# Nanobody design against an MmgE/PrpD family protein

The target is an MmgE/PrpD family protein from Pseudomonadaceae, and the sequence used may be just one domain of it.

Target sequence: MQFDPNTAIVKAVELTTAHLTKPDMQLLQSLADQYAASSVPPTVMAHLYGAVIAIGALTVEAIKAAGCSSQLGAILDGCLRDGEVMYLAFDSTGPFVEGLEEFDW

The site spans two helical stretches of the target, Pro23 to Tyr35 and Leu58 to Ala66, with loop residues Ser38 to Pro41 and Gly67 alongside. The binder is a nanobody, numbered sequentially along its chain.

Starting nanobody: QVQLAESGGGLVQAGGSLRLSCAASGRTSSLFVMGWFRQAPGKERDFVAGILVDLGDTYYADSVKGRFTITRDNYKNTLYLQMDSLKPEDTAVYYCKGFYYDDDYYGLDDVWGQGTLVTVSS

All structures here are computed, and every binding outcome is a prediction drawn from them, not a measurement. Each design is made from the incumbent, the best so far, and compared with it.

## Hydrophobic positions in the CDR loops

The first design changes binder phenylalanine 32 to tryptophan, leucine 52 to serine, tyrosine 59 to aspartate and phenylalanine 99 to isoleucine. The starting nanobody has no reliable pose, so their original contacts are unknown. With these edits, contact with the target is predicted to weaken. The variant cannot be placed reliably either, which leaves the cause open.

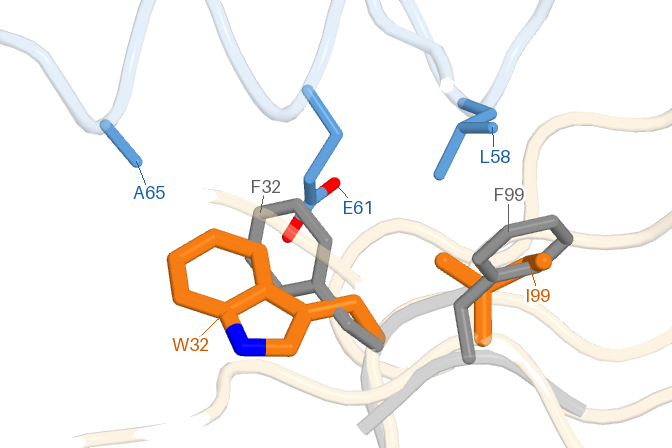
Phenylalanine 32 to tryptophan and phenylalanine 99 to isoleucine near target Leu58, Glu61 and Ala65, with the old binder laid onto the new pose (old side chains gray, new ones orange, target blue). The close-ups each come from a single predicted structure, whose polar contacts are dashed; the text follows the consensus of the predictions, so the two can differ.

Again from the start, binder phenylalanine 32 goes to tyrosine and leucine 52 to phenylalanine. Under this variant, interaction with the target is expected to be disfavoured. The pose stays uncertain, so no contacts explain the result.

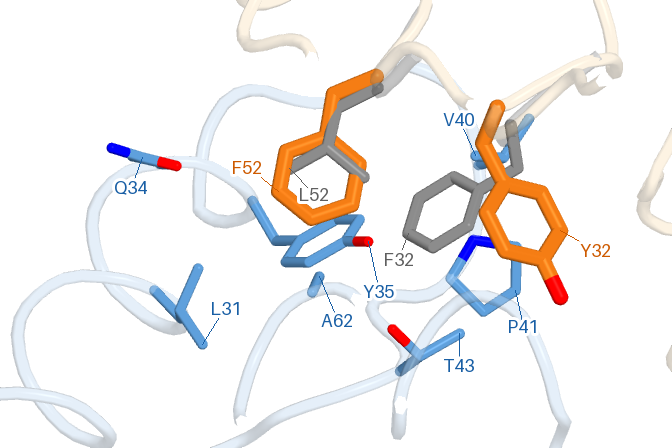
Phenylalanine 32 to tyrosine and leucine 52 to phenylalanine near target Leu31, Gln34 and Tyr35, with the old binder laid onto the new pose.

In the binder's CDR3, phenylalanine 99 goes to alanine and tyrosine 101 to methionine. Predicted affinity comes out behind the incumbent's. Two aromatic rings are gone, but without a settled pose neither can be blamed.

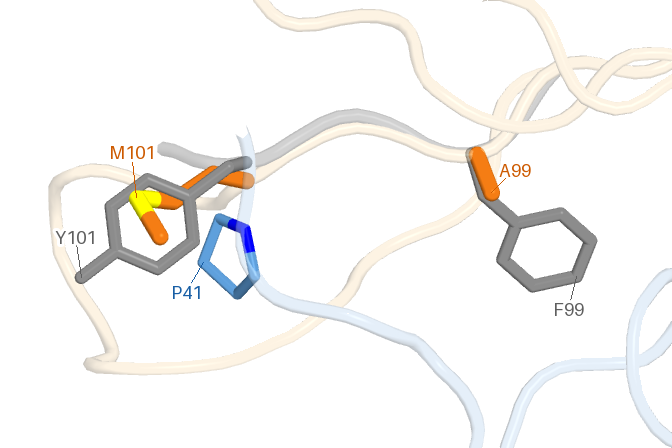
Phenylalanine 99 to alanine and tyrosine 101 to methionine, with target Pro41 and the old binder laid onto the new pose.

The next design changes binder leucine 52 to isoleucine and tyrosine 101 to leucine. Here the edits raise predicted binding, and both are carried forward. A defined pose appears, with binder Ile52 against target Leu27 and Ala66, and binder Leu101 against target Tyr35 and Val40. Branched aliphatic side chains plausibly fit these nonpolar patches, though the credit cannot be divided.

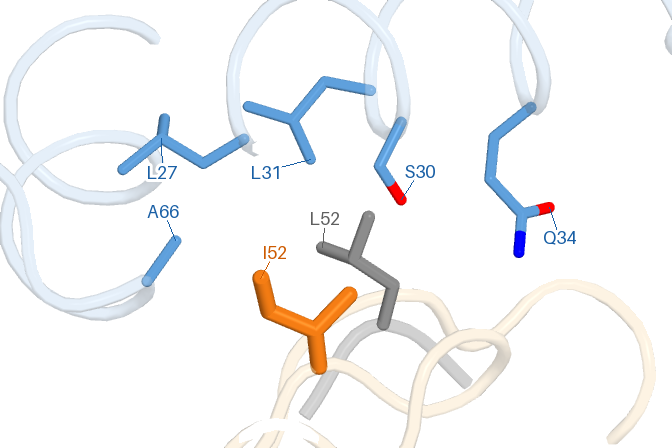
Leucine 52 to isoleucine among target Leu27, Ser30, Leu31, Gln34 and Ala66.

## CDR3 aspartates and the CDR2 edge

Binder aspartate 102, which grazes target Val40, goes to methionine, and aspartate 110 goes to glycine. Asp110 lies against target Leu58, close to the like charge of Glu61. In simulations, the variant binds far less favourably than the incumbent, and its pose becomes uncertain. Any relief from charge repulsion may be outweighed by lost packing or a looser loop, or the methionine may be responsible.

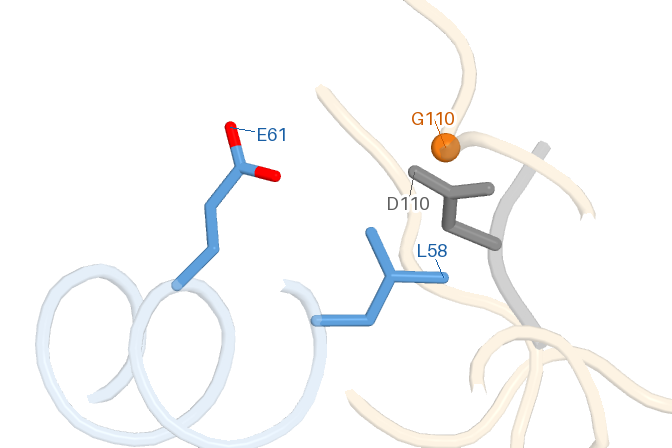
Aspartate 110 to glycine beside target Leu58 and Glu61.

Binder leucine 55, resting on target Ser30, goes to serine, while aspartate 102, near target Val40, goes to asparagine. When modelled, the complex is stabilized, and this design becomes the incumbent. Ser55 and Asn102 only brush those same partners, and binder Ile52 loses contact with target Leu27. The contacts do not explain the gain, though shedding an exposed leucine or a charge could help.

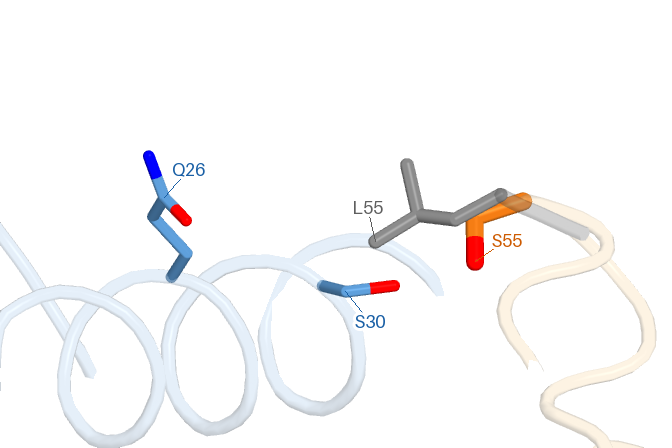
Leucine 55 to serine near target Gln26 and Ser30.

## The face of the Leu58 to Ala66 helix

Binder glycine 50, in light contact with target Ala65, goes to alanine. With this edit, contact with the target is predicted to weaken sharply. No dependable pose remains. The helix probably sits too close to admit a methyl group, or the binder's backbone may need glycine here.

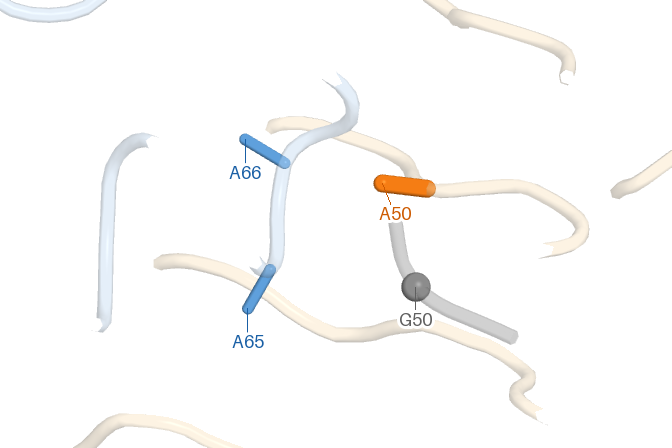
Glycine 50 to alanine opposite target Ala65 and Ala66.

Binder phenylalanine 32 goes to tyrosine, and phenylalanine 99 also goes to tyrosine. Phe32 lies against target Leu31 and Gln34, with a backbone hydrogen bond to Gln34, while Phe99 covers target Leu58, Glu61, Ala62 and Ala65. Interaction with the target is expected to be strongly disfavoured. The pose is lost, perhaps because a buried hydroxyl needs room and a hydrogen-bond partner. Either edit could be the cause.

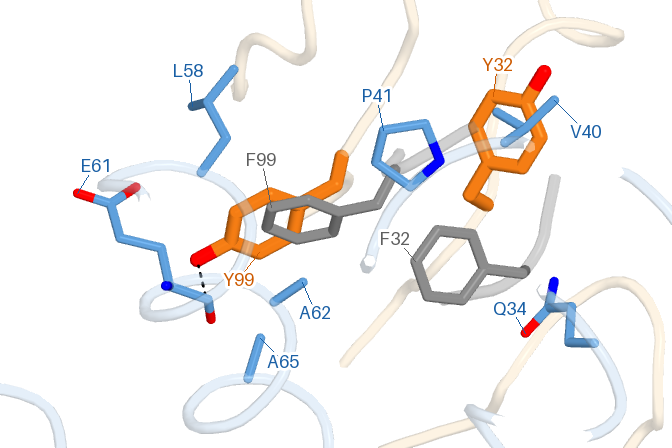
Phenylalanines 99 and 32 to tyrosine, with target Gln34, Leu58, Glu61, Ala62 and Ala65.

Binder leucine 108, nestled against target Leu58 and Thr59, goes to glutamate. Predicted affinity falls far behind the incumbent's, and the binder has no clear placement. A carboxylate is costly to strip of water, which likely makes it a poor partner for Leu58.

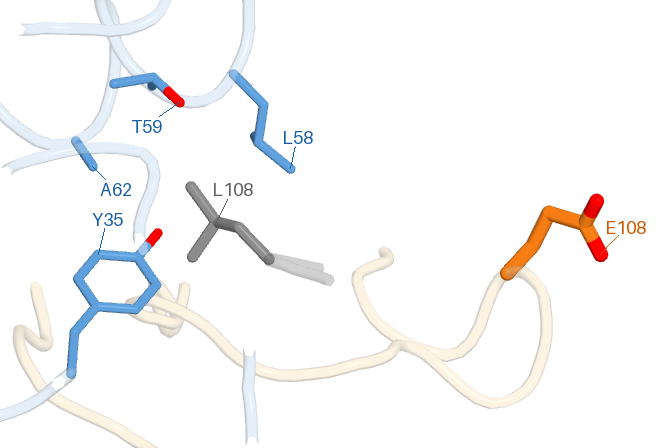
Leucine 108 to glutamate near target Tyr35, Leu58, Thr59 and Ala62, laid onto the earlier design's pose.

Binder phenylalanine 99, spanning the target helix from Leu58 to Ala65, goes to serine with no other edit. This greatly lowers predicted binding and leaves the pose unresolved. Serine presumably cannot replace the ring's broad nonpolar surface. Designs with isoleucine, alanine or tyrosine here also fall behind, although each carries other edits.

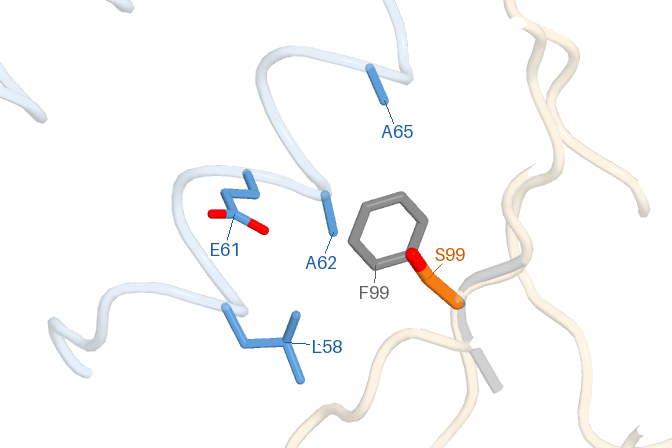
Phenylalanine 99 to serine over target Leu58, Glu61, Ala62 and Ala65, laid onto the earlier design's pose.

Binder isoleucine 52, in contact with target Ala66, goes to serine. In simulations, the variant binds much less favourably than the incumbent, with no trustworthy pose. A small polar side chain probably leaves a nonpolar gap unfilled.

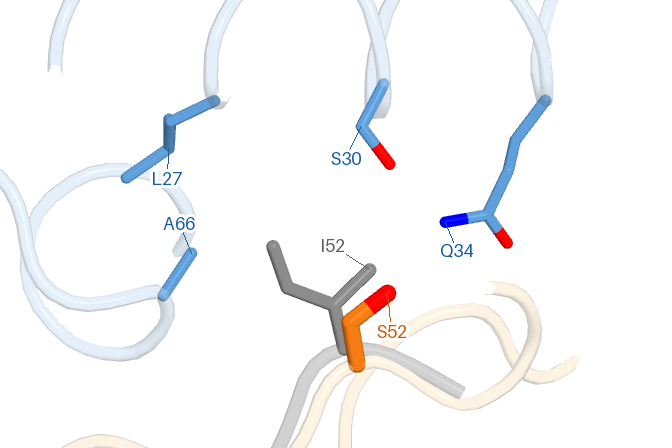
Isoleucine 52 to serine near target Leu27, Ser30, Gln34 and Ala66, laid onto the earlier design's pose.

## The target loops and the rim

Binder aspartate 103, just within reach of target Ser39 and Val40, goes to glutamate. The modelled complex is stabilized, and the edit is kept. Glu103 forms a hydrogen bond to Ser39, so the extra methylene seems to give the carboxylate the reach it needs.

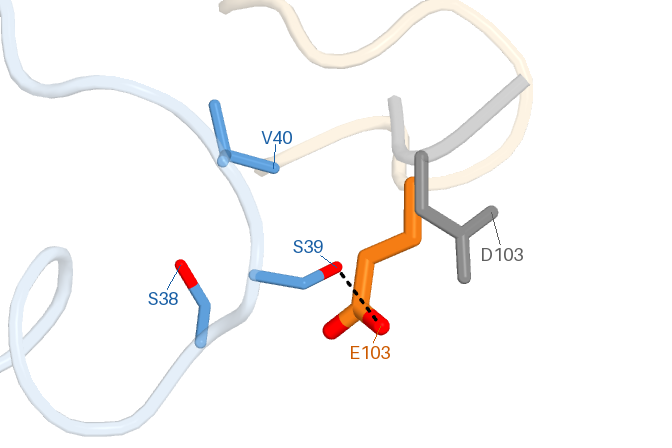
Aspartate 103 to glutamate beside target Ser38, Ser39 and Val40.

Binder isoleucine 52, against target Ala66, returns to leucine, and tyrosine 59, against target Gly67, goes to phenylalanine. Contact with the target is predicted to weaken, so the incumbent stands. Leu52 still meets Ala66, and Phe59 meets both Ala66 and Gly67. These contacts do not account for the drop, which may reflect the changed branching or the missing hydroxyl.

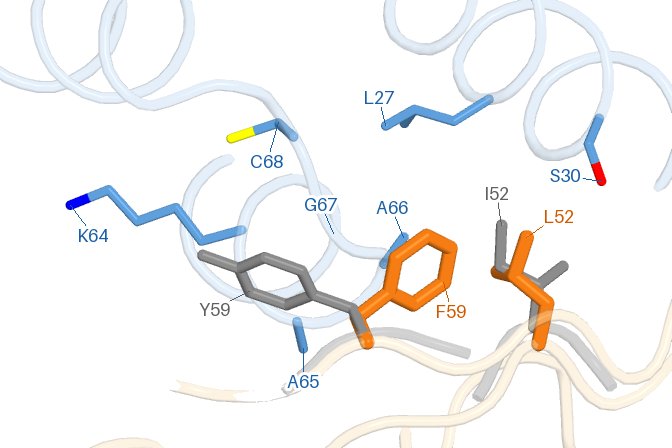
Tyrosine 59 to phenylalanine and isoleucine 52 to leucine near target Leu27, Ser30, Ala66 and Gly67.

Binder tyrosine 100, which has no consistent target contact, goes to tryptophan. Interaction with the target is expected to be favoured, and the edit is carried forward. Trp100 stays off the target too, but other contacts shift. Binder Leu31 gains a backbone hydrogen bond to target Gln34, and framework Phe37 and Phe47 reach target Ala65 and Ala66, respectively. Binder Phe99 leaves target Leu58, and binder Leu108 leaves target Thr59. The larger ring may act indirectly, by reseating CDR3.

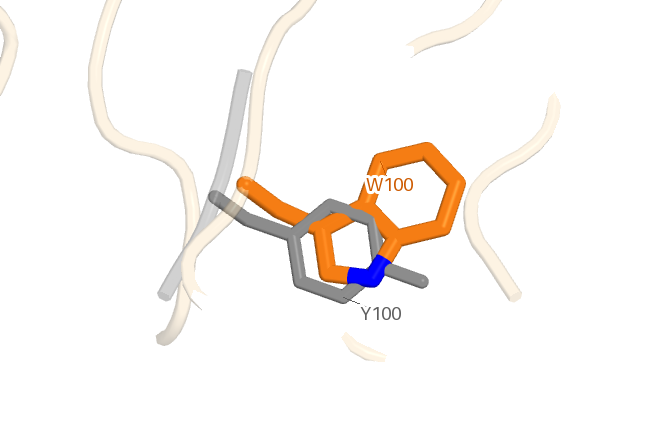
Tyrosine 100 to tryptophan, with no target residue close enough to draw.

The next design changes binder serine 30 to aspartate, aspartate 54 to glycine, tyrosine 105 to lysine and aspartate 109 to serine. Asp54 rests on target Gln34 and hydrogen-bonds to it through the backbone, Asp109 skims target Leu58, and the other two make no lasting contact. Predicted affinity comes out ahead, making this the incumbent. Gly54 keeps the backbone bond without the packing, Ser109 still skims Leu58, and Asp30 and Lys105 remain off the target. Nothing in these contacts explains the gain or singles out one edit.

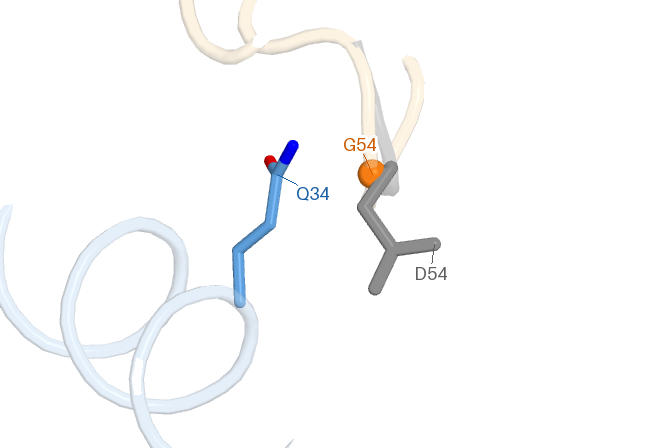
Aspartate 54 to glycine beside target Gln34.

Binder glutamate 103, hydrogen-bonded to target Ser39, goes to arginine, and leucine 108, against target Leu58, goes to lysine. The edits lower predicted binding steeply, and the pose is no longer reliable. Lysine may suit the nonpolar patch as poorly as glutamate does, and arginine may forfeit the Ser39 bond, but the two effects cannot be separated.

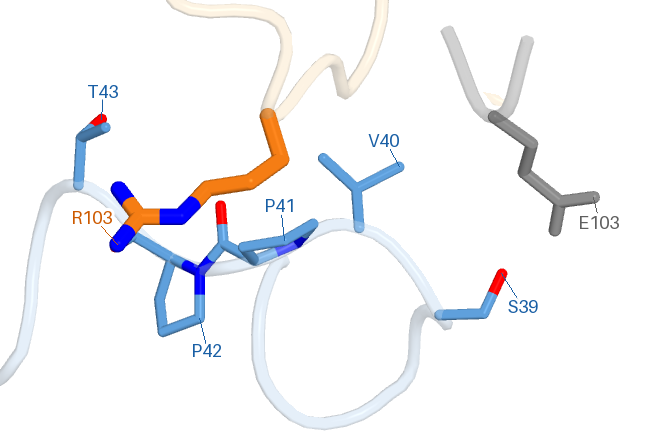
Glutamate 103 to arginine near target Ser39 to Thr43, laid onto the earlier design's pose.

## What the target wants

The best design overall is the one that adds Asp30, Gly54, Lys105 and Ser109 to the retained Ile52, Ser55, Trp100, Leu101, Asn102 and Glu103. It is predicted to bind far better than the start, with a confidently modelled interface.

Final nanobody: QVQLAESGGGLVQAGGSLRLSCAASGRTSDLFVMGWFRQAPGKERDFVAGIIVGSGDTYYADSVKGRFTITRDNYKNTLYLQMDSLKPEDTAVYYCKGFWLNEDKYGLSDVWGQGTLVTVSS

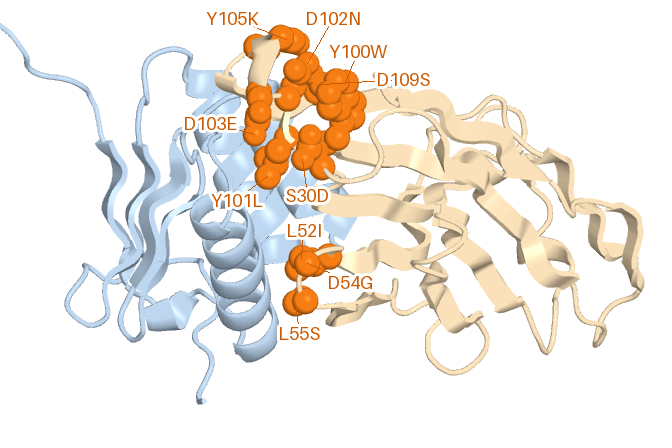
The whole final complex, with the target pale blue, the binder pale orange and side chains that differ from the start as orange spheres.

The predictions favour a close-fitting nonpolar centre. Binder Phe99 covers target Glu61, Ala62 and Ala65, while binder Val33, Phe37 and Phe47 surround the helix end at Ala65 and Ala66. Binder Ile52 bridges both helices, Phe32 meets target Leu31, Gln34 and Tyr35, Leu101 meets target Tyr35 and Val40, and Leu108 meets target Leu58. Single edits support the ring at 99, the aliphatic side chains at 52 and 108, and glycine at 50.

Around that centre, the models favour well-placed polar groups. Binder Glu103 bonds to target Ser39, and binder Leu31 and Gly54 make backbone bonds with target Gln34. Binder Tyr59 bonds to the backbone of target Leu27, Asp57 bonds to target Ser30, and Lys97 forms a salt bridge with target Glu61, though the last two are never edited. Tryptophan at binder position 100 is favoured without touching the target.

The predictions argue against serine at binder positions 52 and 99, charge at 108, and even a methyl group at 50. More tentatively, they disfavour adding hydroxyls to the rings at 32 and 99, or removing Asp110 simply because it sits near the target's Glu61.